Student: The target is an ArsR family transcriptional regulator from Streptococcus.

Target sequence: MPDKELLEEELLREAADFFKALGNDTRLQIIWCLSQGEKSSGQLAEAQEMTPSAISHQLTLLKQLKIVKVKKKGKTRLYQLADDHISRIMQAVLEHYQED

Starting minibinder sequence: SSSAGGESGAEARLRRALEEVFEQMPERTQRFFRELLRARLRGEVSAREARERIRRFTAGSSPDRRAFLRAYFAAAVWLARRAQ

Computed backbone of the complex, before any changes:
Amino acid sequence: MPDKELLEEELLREAADFFKALGNDTRLQIIWCLSQGEKSSGQLAEAQEMTPSAISHQLTLLKQLKIVKVKKKGKTRLYQLADDHISRIMQAVLEHYQED
Amino acid sequence: SSSAGGESGAEARLRRALEEVFEQMPERTQRFFRELLRARLRGEVSAREARERIRRFTAGSSPDRRAFLRAYFAAAVWLARRAQ
Repeated sequence: MPDKELLEEELLREAADFFKALGNDTRLQIIWCLSQGEKSSGQLAEAQEMTPSAISHQLTLLKQLKIVKVKKKGKTRLYQLADDHISRIMQAVLEHYQED
Repeated sequence: SSSAGGESGAEARLRRALEEVFEQMPERTQRFFRELLRARLRGEVSAREARERIRRFTAGSSPDRRAFLRAYFAAAVWLARRAQ
């Protein structure tokens, strides 16, 4: 069976990355926009009223944190949430809190 | 809301992330969460009552920010109790 301490430590690391990533309003808005479906950086820049350069910087960080992933469709890159990562982490944190 | 001693590396990383989030909050929001955390740890406020107070305090915020702040507080309580 899996070691509970290793699983808890992995959850803590994911939670730390989650809070670090989402403690920025711009990244949080991007994440919620992507929850509606995959989008190009241009679509995100337009929706958020930001420059393409600013959006690209945020997407690079989110990709490094494994919160978003990208696939190429011709010359266009489409970004999407990496599975249900955000919802899963948020639910795990909230469930842990409720064990009070 | 900081805690030290006996922490795992993962717990320390979480604590630092939460401290950074707190430091970026407006002063009014910092006061709210500081006071709520203190009351929660003293047993003066139940978990349910704390959630309701956060719900009211964040009523003007987007759903994603409200969910984020609720998760923030849950994690802060969890860490604080492990330091006791």

Tutor: The structures and binding effects here are all predictions, so they could be mistaken.

Student: Should I expect Y72F, in the binder's fourth helix, to boost binding?

Tutor: No, expect a decline. Y72 only grazes the target's F19, and with phenylalanine there the binder cannot be placed on the target with confidence. That faint contact doesn't explain the loss. The starting design stays as our baseline, the best design so far.

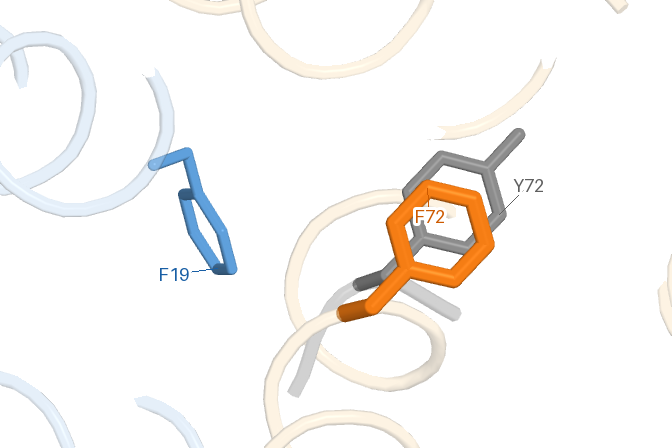
Y72F beside the target's F19, with the old side chain gray, the new one orange and target residues blue. Each close-up shows one of several predicted models, with close polar atoms joined by dashes; the discussion ignores those that don't recur across predictions.

Student: Should the R70F variant, also in helix 4, be considered a downgrade from the baseline?

Tutor: Yes, a predicted downgrade. R70 rests against the target's L94, whereas the variant has no reliable bound arrangement. A rigid ring may fit here less easily than a flexible chain. We keep the arginine.

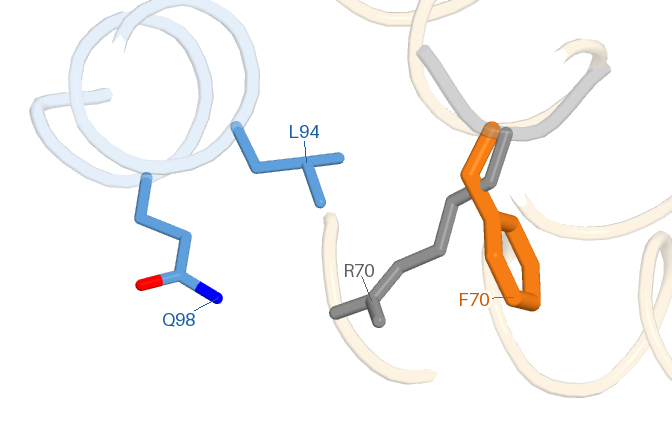
R70F near the target's L94 and Q98, with the variant laid onto the earlier design's pose.

Student: True or false: D64L, near the start of helix 4, would cost the binder some of its binding.

Tutor: False; it gains a great deal of predicted binding. Aspartate lies against the target's W32 alone, while leucine reaches L28, I31 and W32. These are all hydrophobic, so replacing a charge with a nonpolar side chain probably makes them easier to bury. The binder's A17 also picks up the target's K20. This variant becomes the baseline.

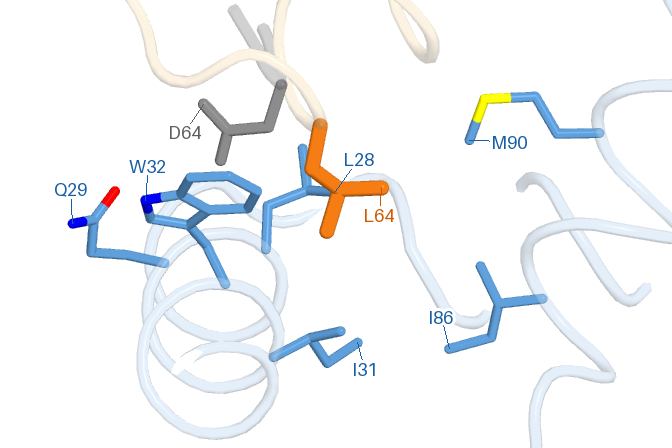
D64L among the target's L28, I31, W32 and M90.

Student: How would you characterise the binding outcome of L14V, in helix 1?

Tutor: Binding is predicted to be impaired. Leucine contacts the target's A15, A16 and F19. Valine keeps A16 and adds L12 but gives up the other two, and the binder's A17 loses the target's K20. Valine seems too short to reach F19, so L14 stays.

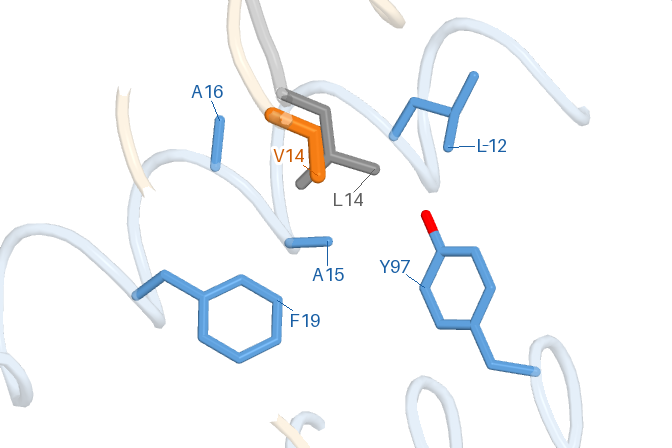
L14V with the target's L12, A15, A16 and F19.

Student: Is R13E, in the binder's first helix, likely to boost binding?

Tutor: No, expect no real change. The binder's R13 lies against the target's own R13 and A16. Glutamate turns that pairing of like charges into a salt bridge, and the binder's A10 also meets that arginine. Exposed salt bridges often yield little because water competes for the charges, which may apply here. The baseline stands.

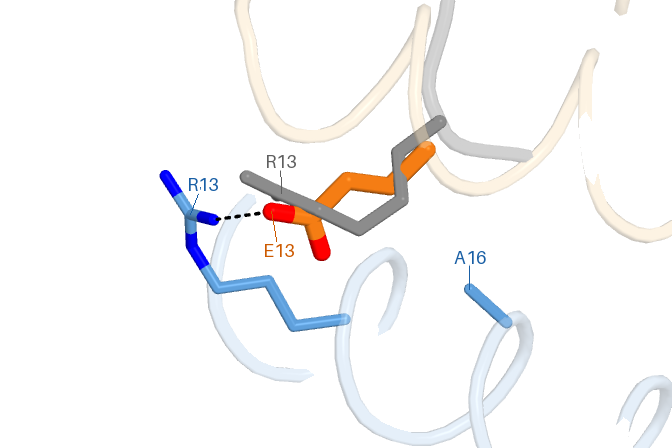
R13E opposite the target's R13 and A16.

Student: Would R70H, back in helix 4, count as a downgrade?

Tutor: Yes, it is modelled as one. In this baseline R70 just brushes the target's L94 and E99, and histidine merely skims Y97. Elsewhere, the binder's A17 and F68 lose the target's K20 and L28, respectively. The ring seems to add little while unsettling other contacts, so it is dropped.

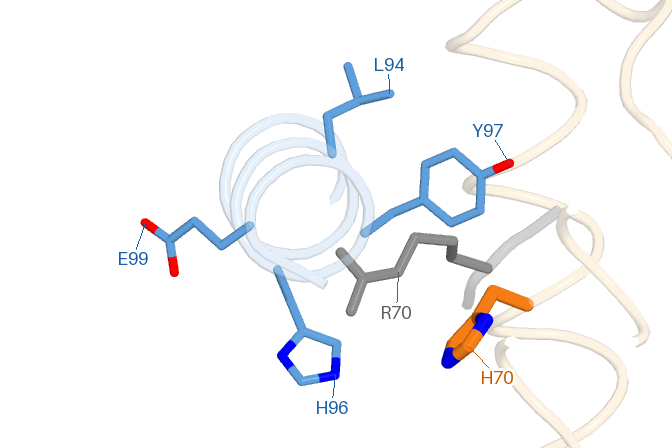
R70H near the target's L94, Y97 and E99.

Student: True or false: R13Y, in the binder's first helix, would cost some binding.

Tutor: False; predicted binding is retained at about the same level. Tyrosine keeps arginine's contacts with the target's R13 and A16, adds D17 and K20, and hydrogen-bonds to D17. The wider contact brings no clear benefit, which suggests a tolerant position. The baseline keeps arginine.

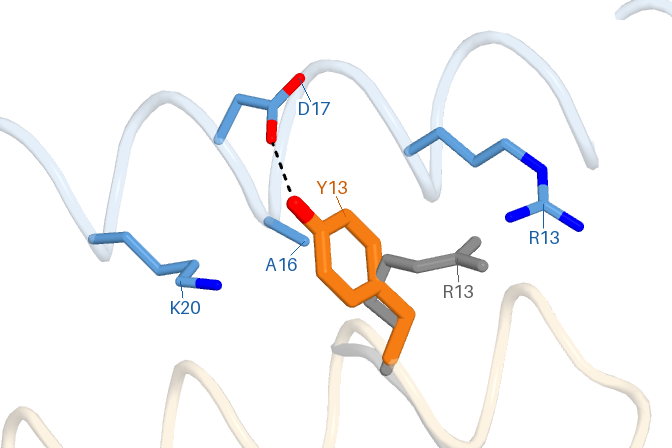
R13Y with the target's R13, A16, D17 and K20.

Student: Characterise the outcome of W78I, toward the end of helix 4.

Tutor: Weaker predicted binding. Tryptophan spans the target's L12 and Y97, while isoleucine reaches only Y97. A salt bridge appears between the binder's R40 and the target's E99, but apparently cannot make up for the broad ring. W78 stays.

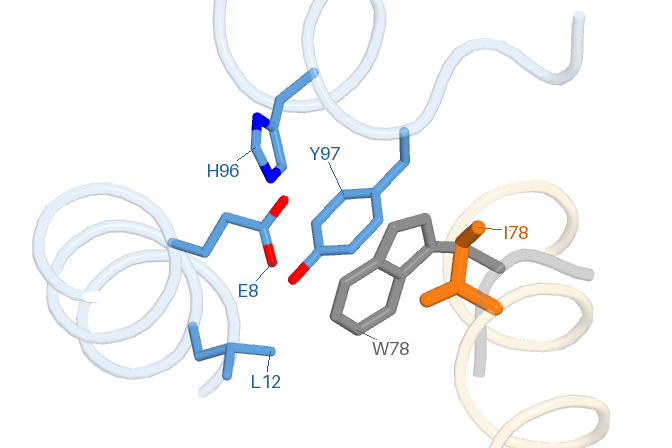
W78I with the target's E8, L12, H96 and Y97.

Student: Should I expect a boost from Q24D, in helix 1?

Tutor: No, expect much the same binding. Glutamine hydrogen-bonds to the target's N24, whereas the shorter aspartate makes only a glancing contact with G23. That hydrogen bond appears dispensable in this baseline, but the change gains nothing and isn't kept.

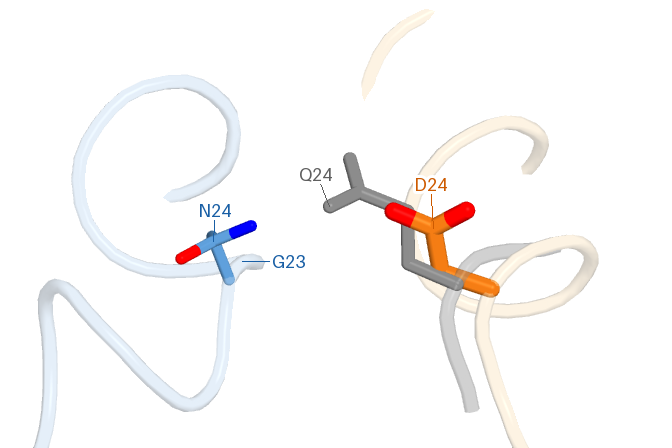
Q24D beside the target's G23 and N24.

Student: I'd like to know whether R40K, in helix 2, is a downgrade.

Tutor: No, it is computed to be essentially a lateral move. Neither side chain holds a lasting contact with the target, and the positive charge is preserved, so there is probably little to disturb. The baseline is unchanged.

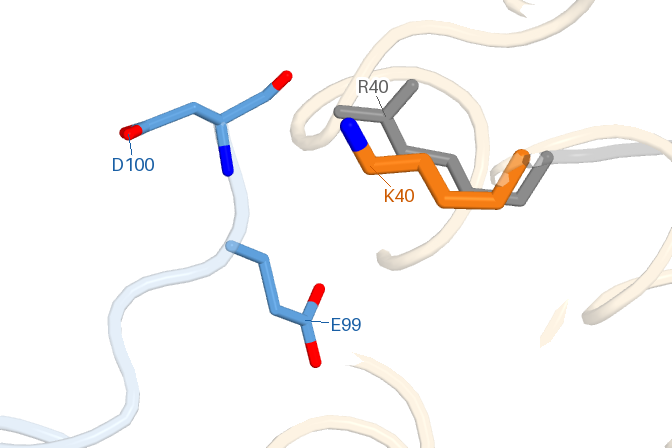
R40K with the target's E99 and D100.

Student: True or false: E20W, in helix 1, would weaken binding.

Tutor: True, some predicted binding is lost. Glutamate hardly meets the target's K20, while tryptophan settles against K20 and G23, so the added contact doesn't explain the result. Perhaps a negative charge suits the neighbourhood of that lysine better than a bulky ring does. We keep E20.

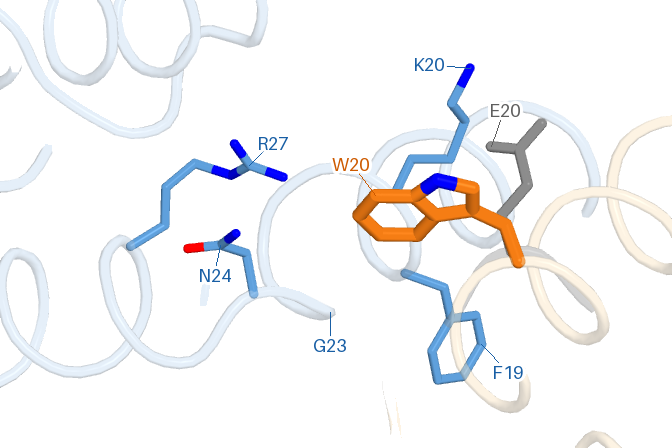
E20W near the target's F19, K20, G23 and N24.

Student: What is the binding outcome of F68K, in helix 4?

Tutor: Severely impaired binding is predicted. Phenylalanine nestles among the target's F18, F19, L22, G23 and L28, and with lysine no dependable complex emerges. The likely reason is that this nonpolar patch fits a ring well and offers nothing to offset a buried charge. F68 stays.

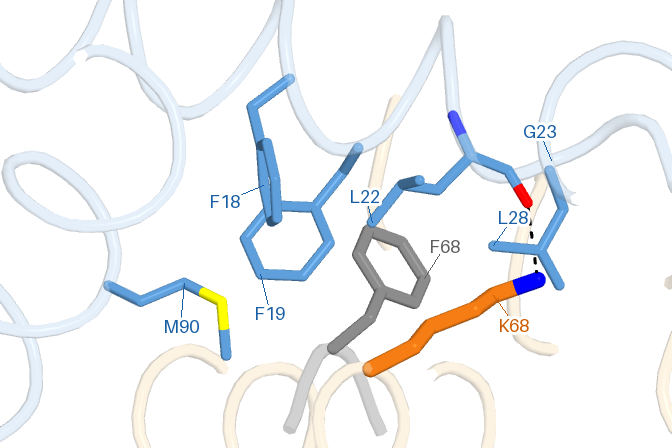
F68K among the target's F18, F19, L22, G23 and L28.

Student: With L64 now in the baseline, should I expect Y72F in helix 4 to boost binding?

Tutor: No, expect no appreciable change. Both rings touch the target's F19 only lightly. The same change set back the starting design, so its effect seems to depend on the rest of the binder, and the interface with L64 may be more forgiving. Tyrosine remains.

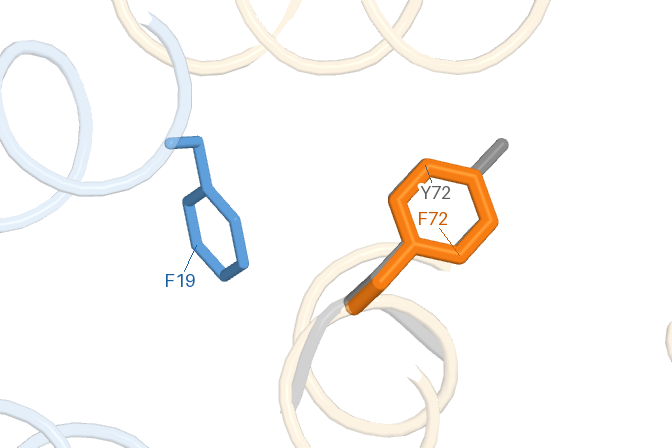
Y72F beside the target's F19.

Student: Should V21Y, in helix 1, be considered a downgrade?

Tutor: No, a predicted upgrade. Valine sits against the target's F19, while tyrosine extends to G23 and hydrogen-bonds to D25. Nearby contacts shift too: the binder's A17 moves from the target's A16 to F19, and the binder's S8 hydrogen-bonds to the target's E9. A long ring with a polar tip plausibly suits this border of the hydrophobic patch. V21Y joins D64L in the baseline.

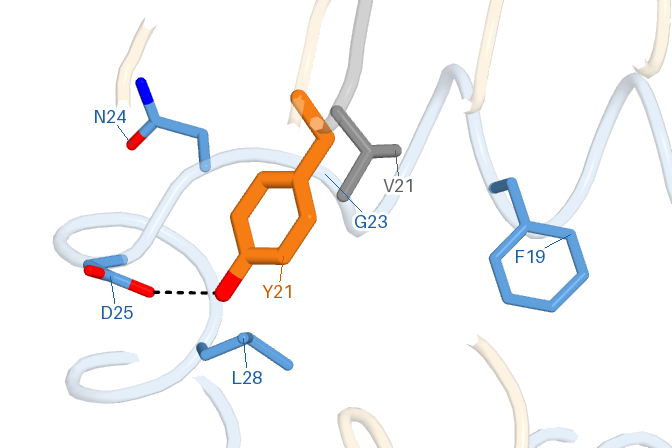
V21Y with the target's F19, G23, N24 and D25.

Student: True or false: Q24N, a turn further along helix 1, would cost some binding.

Tutor: True, a loss is expected. In this baseline glutamine hydrogen-bonds to the backbone of the target's G23. Asparagine has the same amide but makes no consistent contact, probably because it is one carbon shorter. The binder's R81 also loses a salt bridge to the target's E99. The equally short aspartate was tolerated before V21Y, so reach may matter only in this setting. Q24 stays.

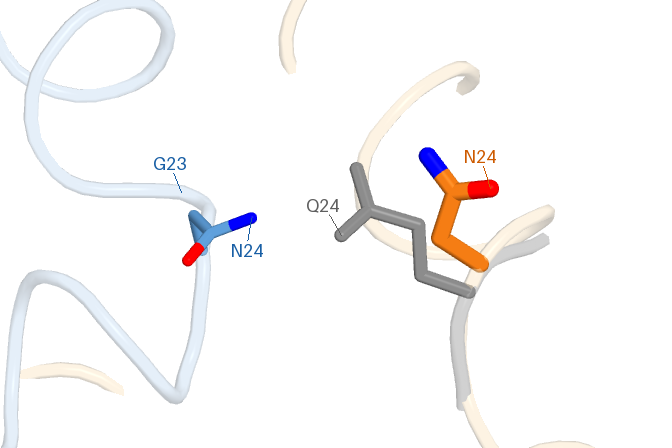
Q24N beside the target's G23 and N24.

Student: Characterise the binding outcome of Y72I, in helix 4.

Tutor: Predicted binding is badly impaired. Tyrosine still only grazes the target's F19, yet with isoleucine the binder's placement becomes uncertain. So light a contact cannot account for this. Since phenylalanine was tolerated in one setting, the ring may support the binder's own structure in a way branched isoleucine cannot. We keep Y72.

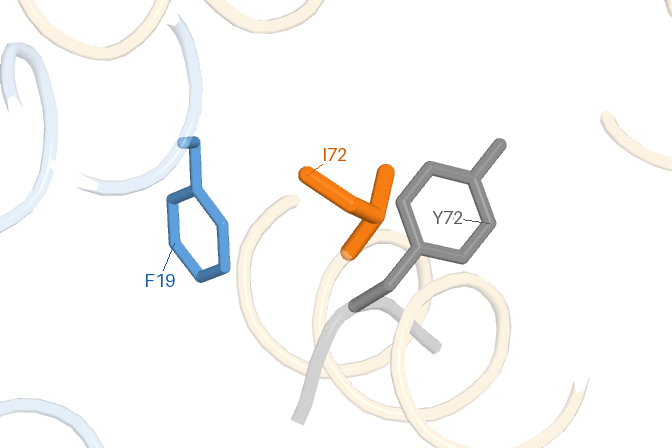
Y72I beside the target's F19.

Student: Can I expect A39E, in helix 2, to boost binding?

Tutor: No, expect a decline. Neither residue stays in touch with the target, though the binder's S8 loses its hydrogen bond to the target's E9, and its R81 loses the salt bridge to E99. The effect looks indirect, and the contacts don't reveal its cause. Alanine stays.

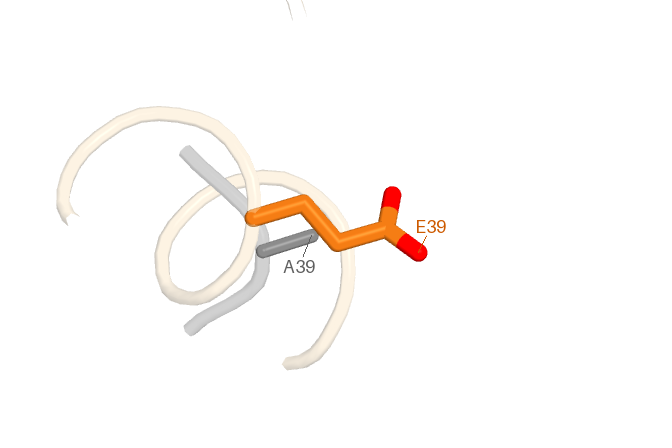
A39E, with no target residue close enough to be drawn.

Student: Is L64P, near the start of helix 4, a downgrade from the baseline?

Tutor: Yes, a large predicted downgrade. Proline keeps the target's L28 and W32 but trades hydrophobic I31 for polar Q29. The target's D25 also loses its hydrogen bond from the binder's Y21 and its packing against R65. Proline probably fills the patch less well, and its constrained backbone may shift the neighbours. L64 stays.

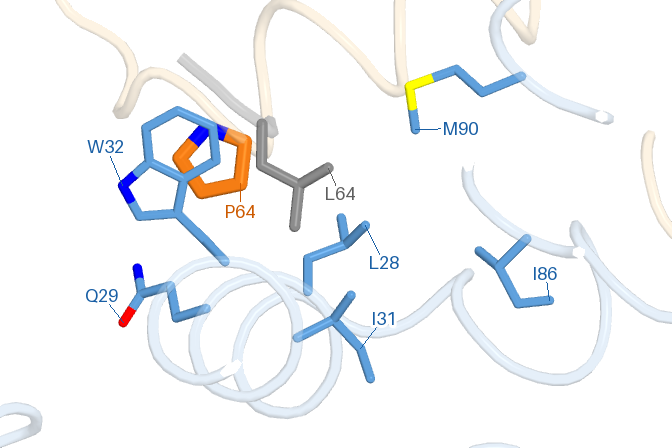
L64P among the target's L28, Q29, I31 and W32.

Student: True or false: R70L, in helix 4, would cost the binder some binding.

Tutor: False; it is predicted to gain. Arginine only brushes the target's L94, whereas leucine lies against Y97. The binder's Y21 adds packing with the target's N24 and D25, and its A10 gains a backbone hydrogen bond to E9. Against that, the binder's A67, A71 and A74 lose the target's M90, L94 and Y97, respectively. A nonpolar side chain without a ring may fit best here, though phenylalanine and histidine were tried on earlier baselines. This change is kept.

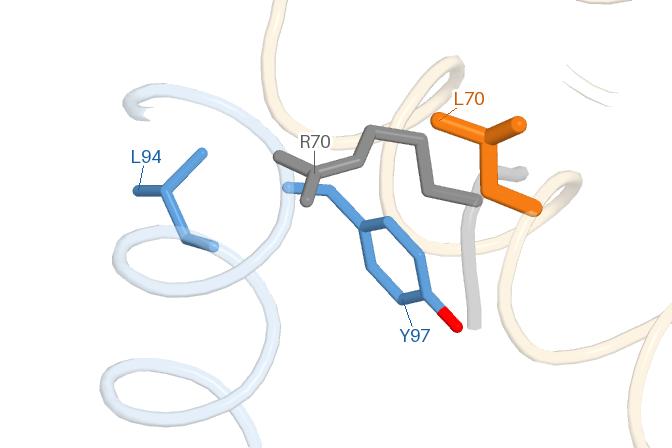
R70L with the target's L94 and Y97.

Student: Which design comes out best overall?

Tutor: The one carrying V21Y/D64L/R70L. It is predicted to bind far better than the start, and its interface is modelled with confidence.

Final sequence: SSSAGGESGAEARLRRALEEYFEQMPERTQRFFRELLRARLRGEVSAREARERIRRFTAGSSPLRRAFLLAYFAAAVWLARRAQ

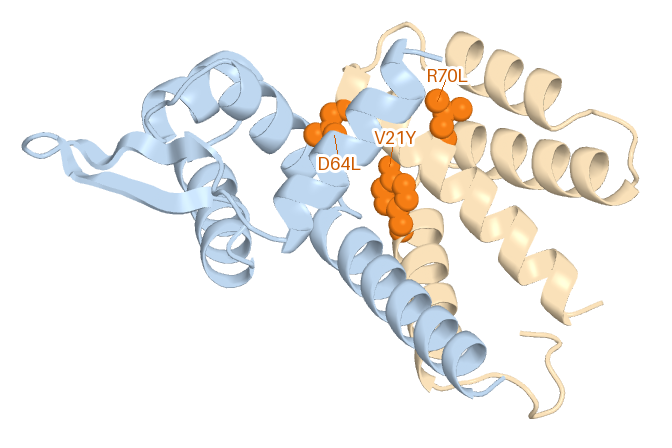
The whole final complex, with the target pale blue, the binder pale orange and the side chains of V21Y/D64L/R70L as orange spheres.

Student: So what does this target want from a binder?

Tutor: The predictions favor a hydrophobic centre built from binder helices 1 and 4. Leucine at 64, the largest gain, covers the target's L28, I31, W32 and M90, and phenylalanine at 68 fills the patch around F18, F19 and L22. The target's F19 is also met by the binder's L14, A17, L18, A71 and A75, although of these only L14 was varied. Further out, leucine at 70 suits the target's Y97, and tryptophan at 78 reaches its L12.

At the rim, they favor polar groups with enough reach: the binder's Y21 to the target's D25, Q24 to its G23 and N24, and E20 to its K20. Binder positions 13 and 40 tolerate the changes tried without benefiting, so an extra salt bridge or hydrogen bond is no guarantee of progress.

The predictions argue most strongly against lysine at 68, proline at 64 and isoleucine in place of the ring at 72. They also disfavor aspartate at 64, smaller side chains at 14 and 78, rings at 70, tryptophan at 20 and glutamate at 39. Even positions with little or no target contact, such as 39 and 72, need to be changed with care.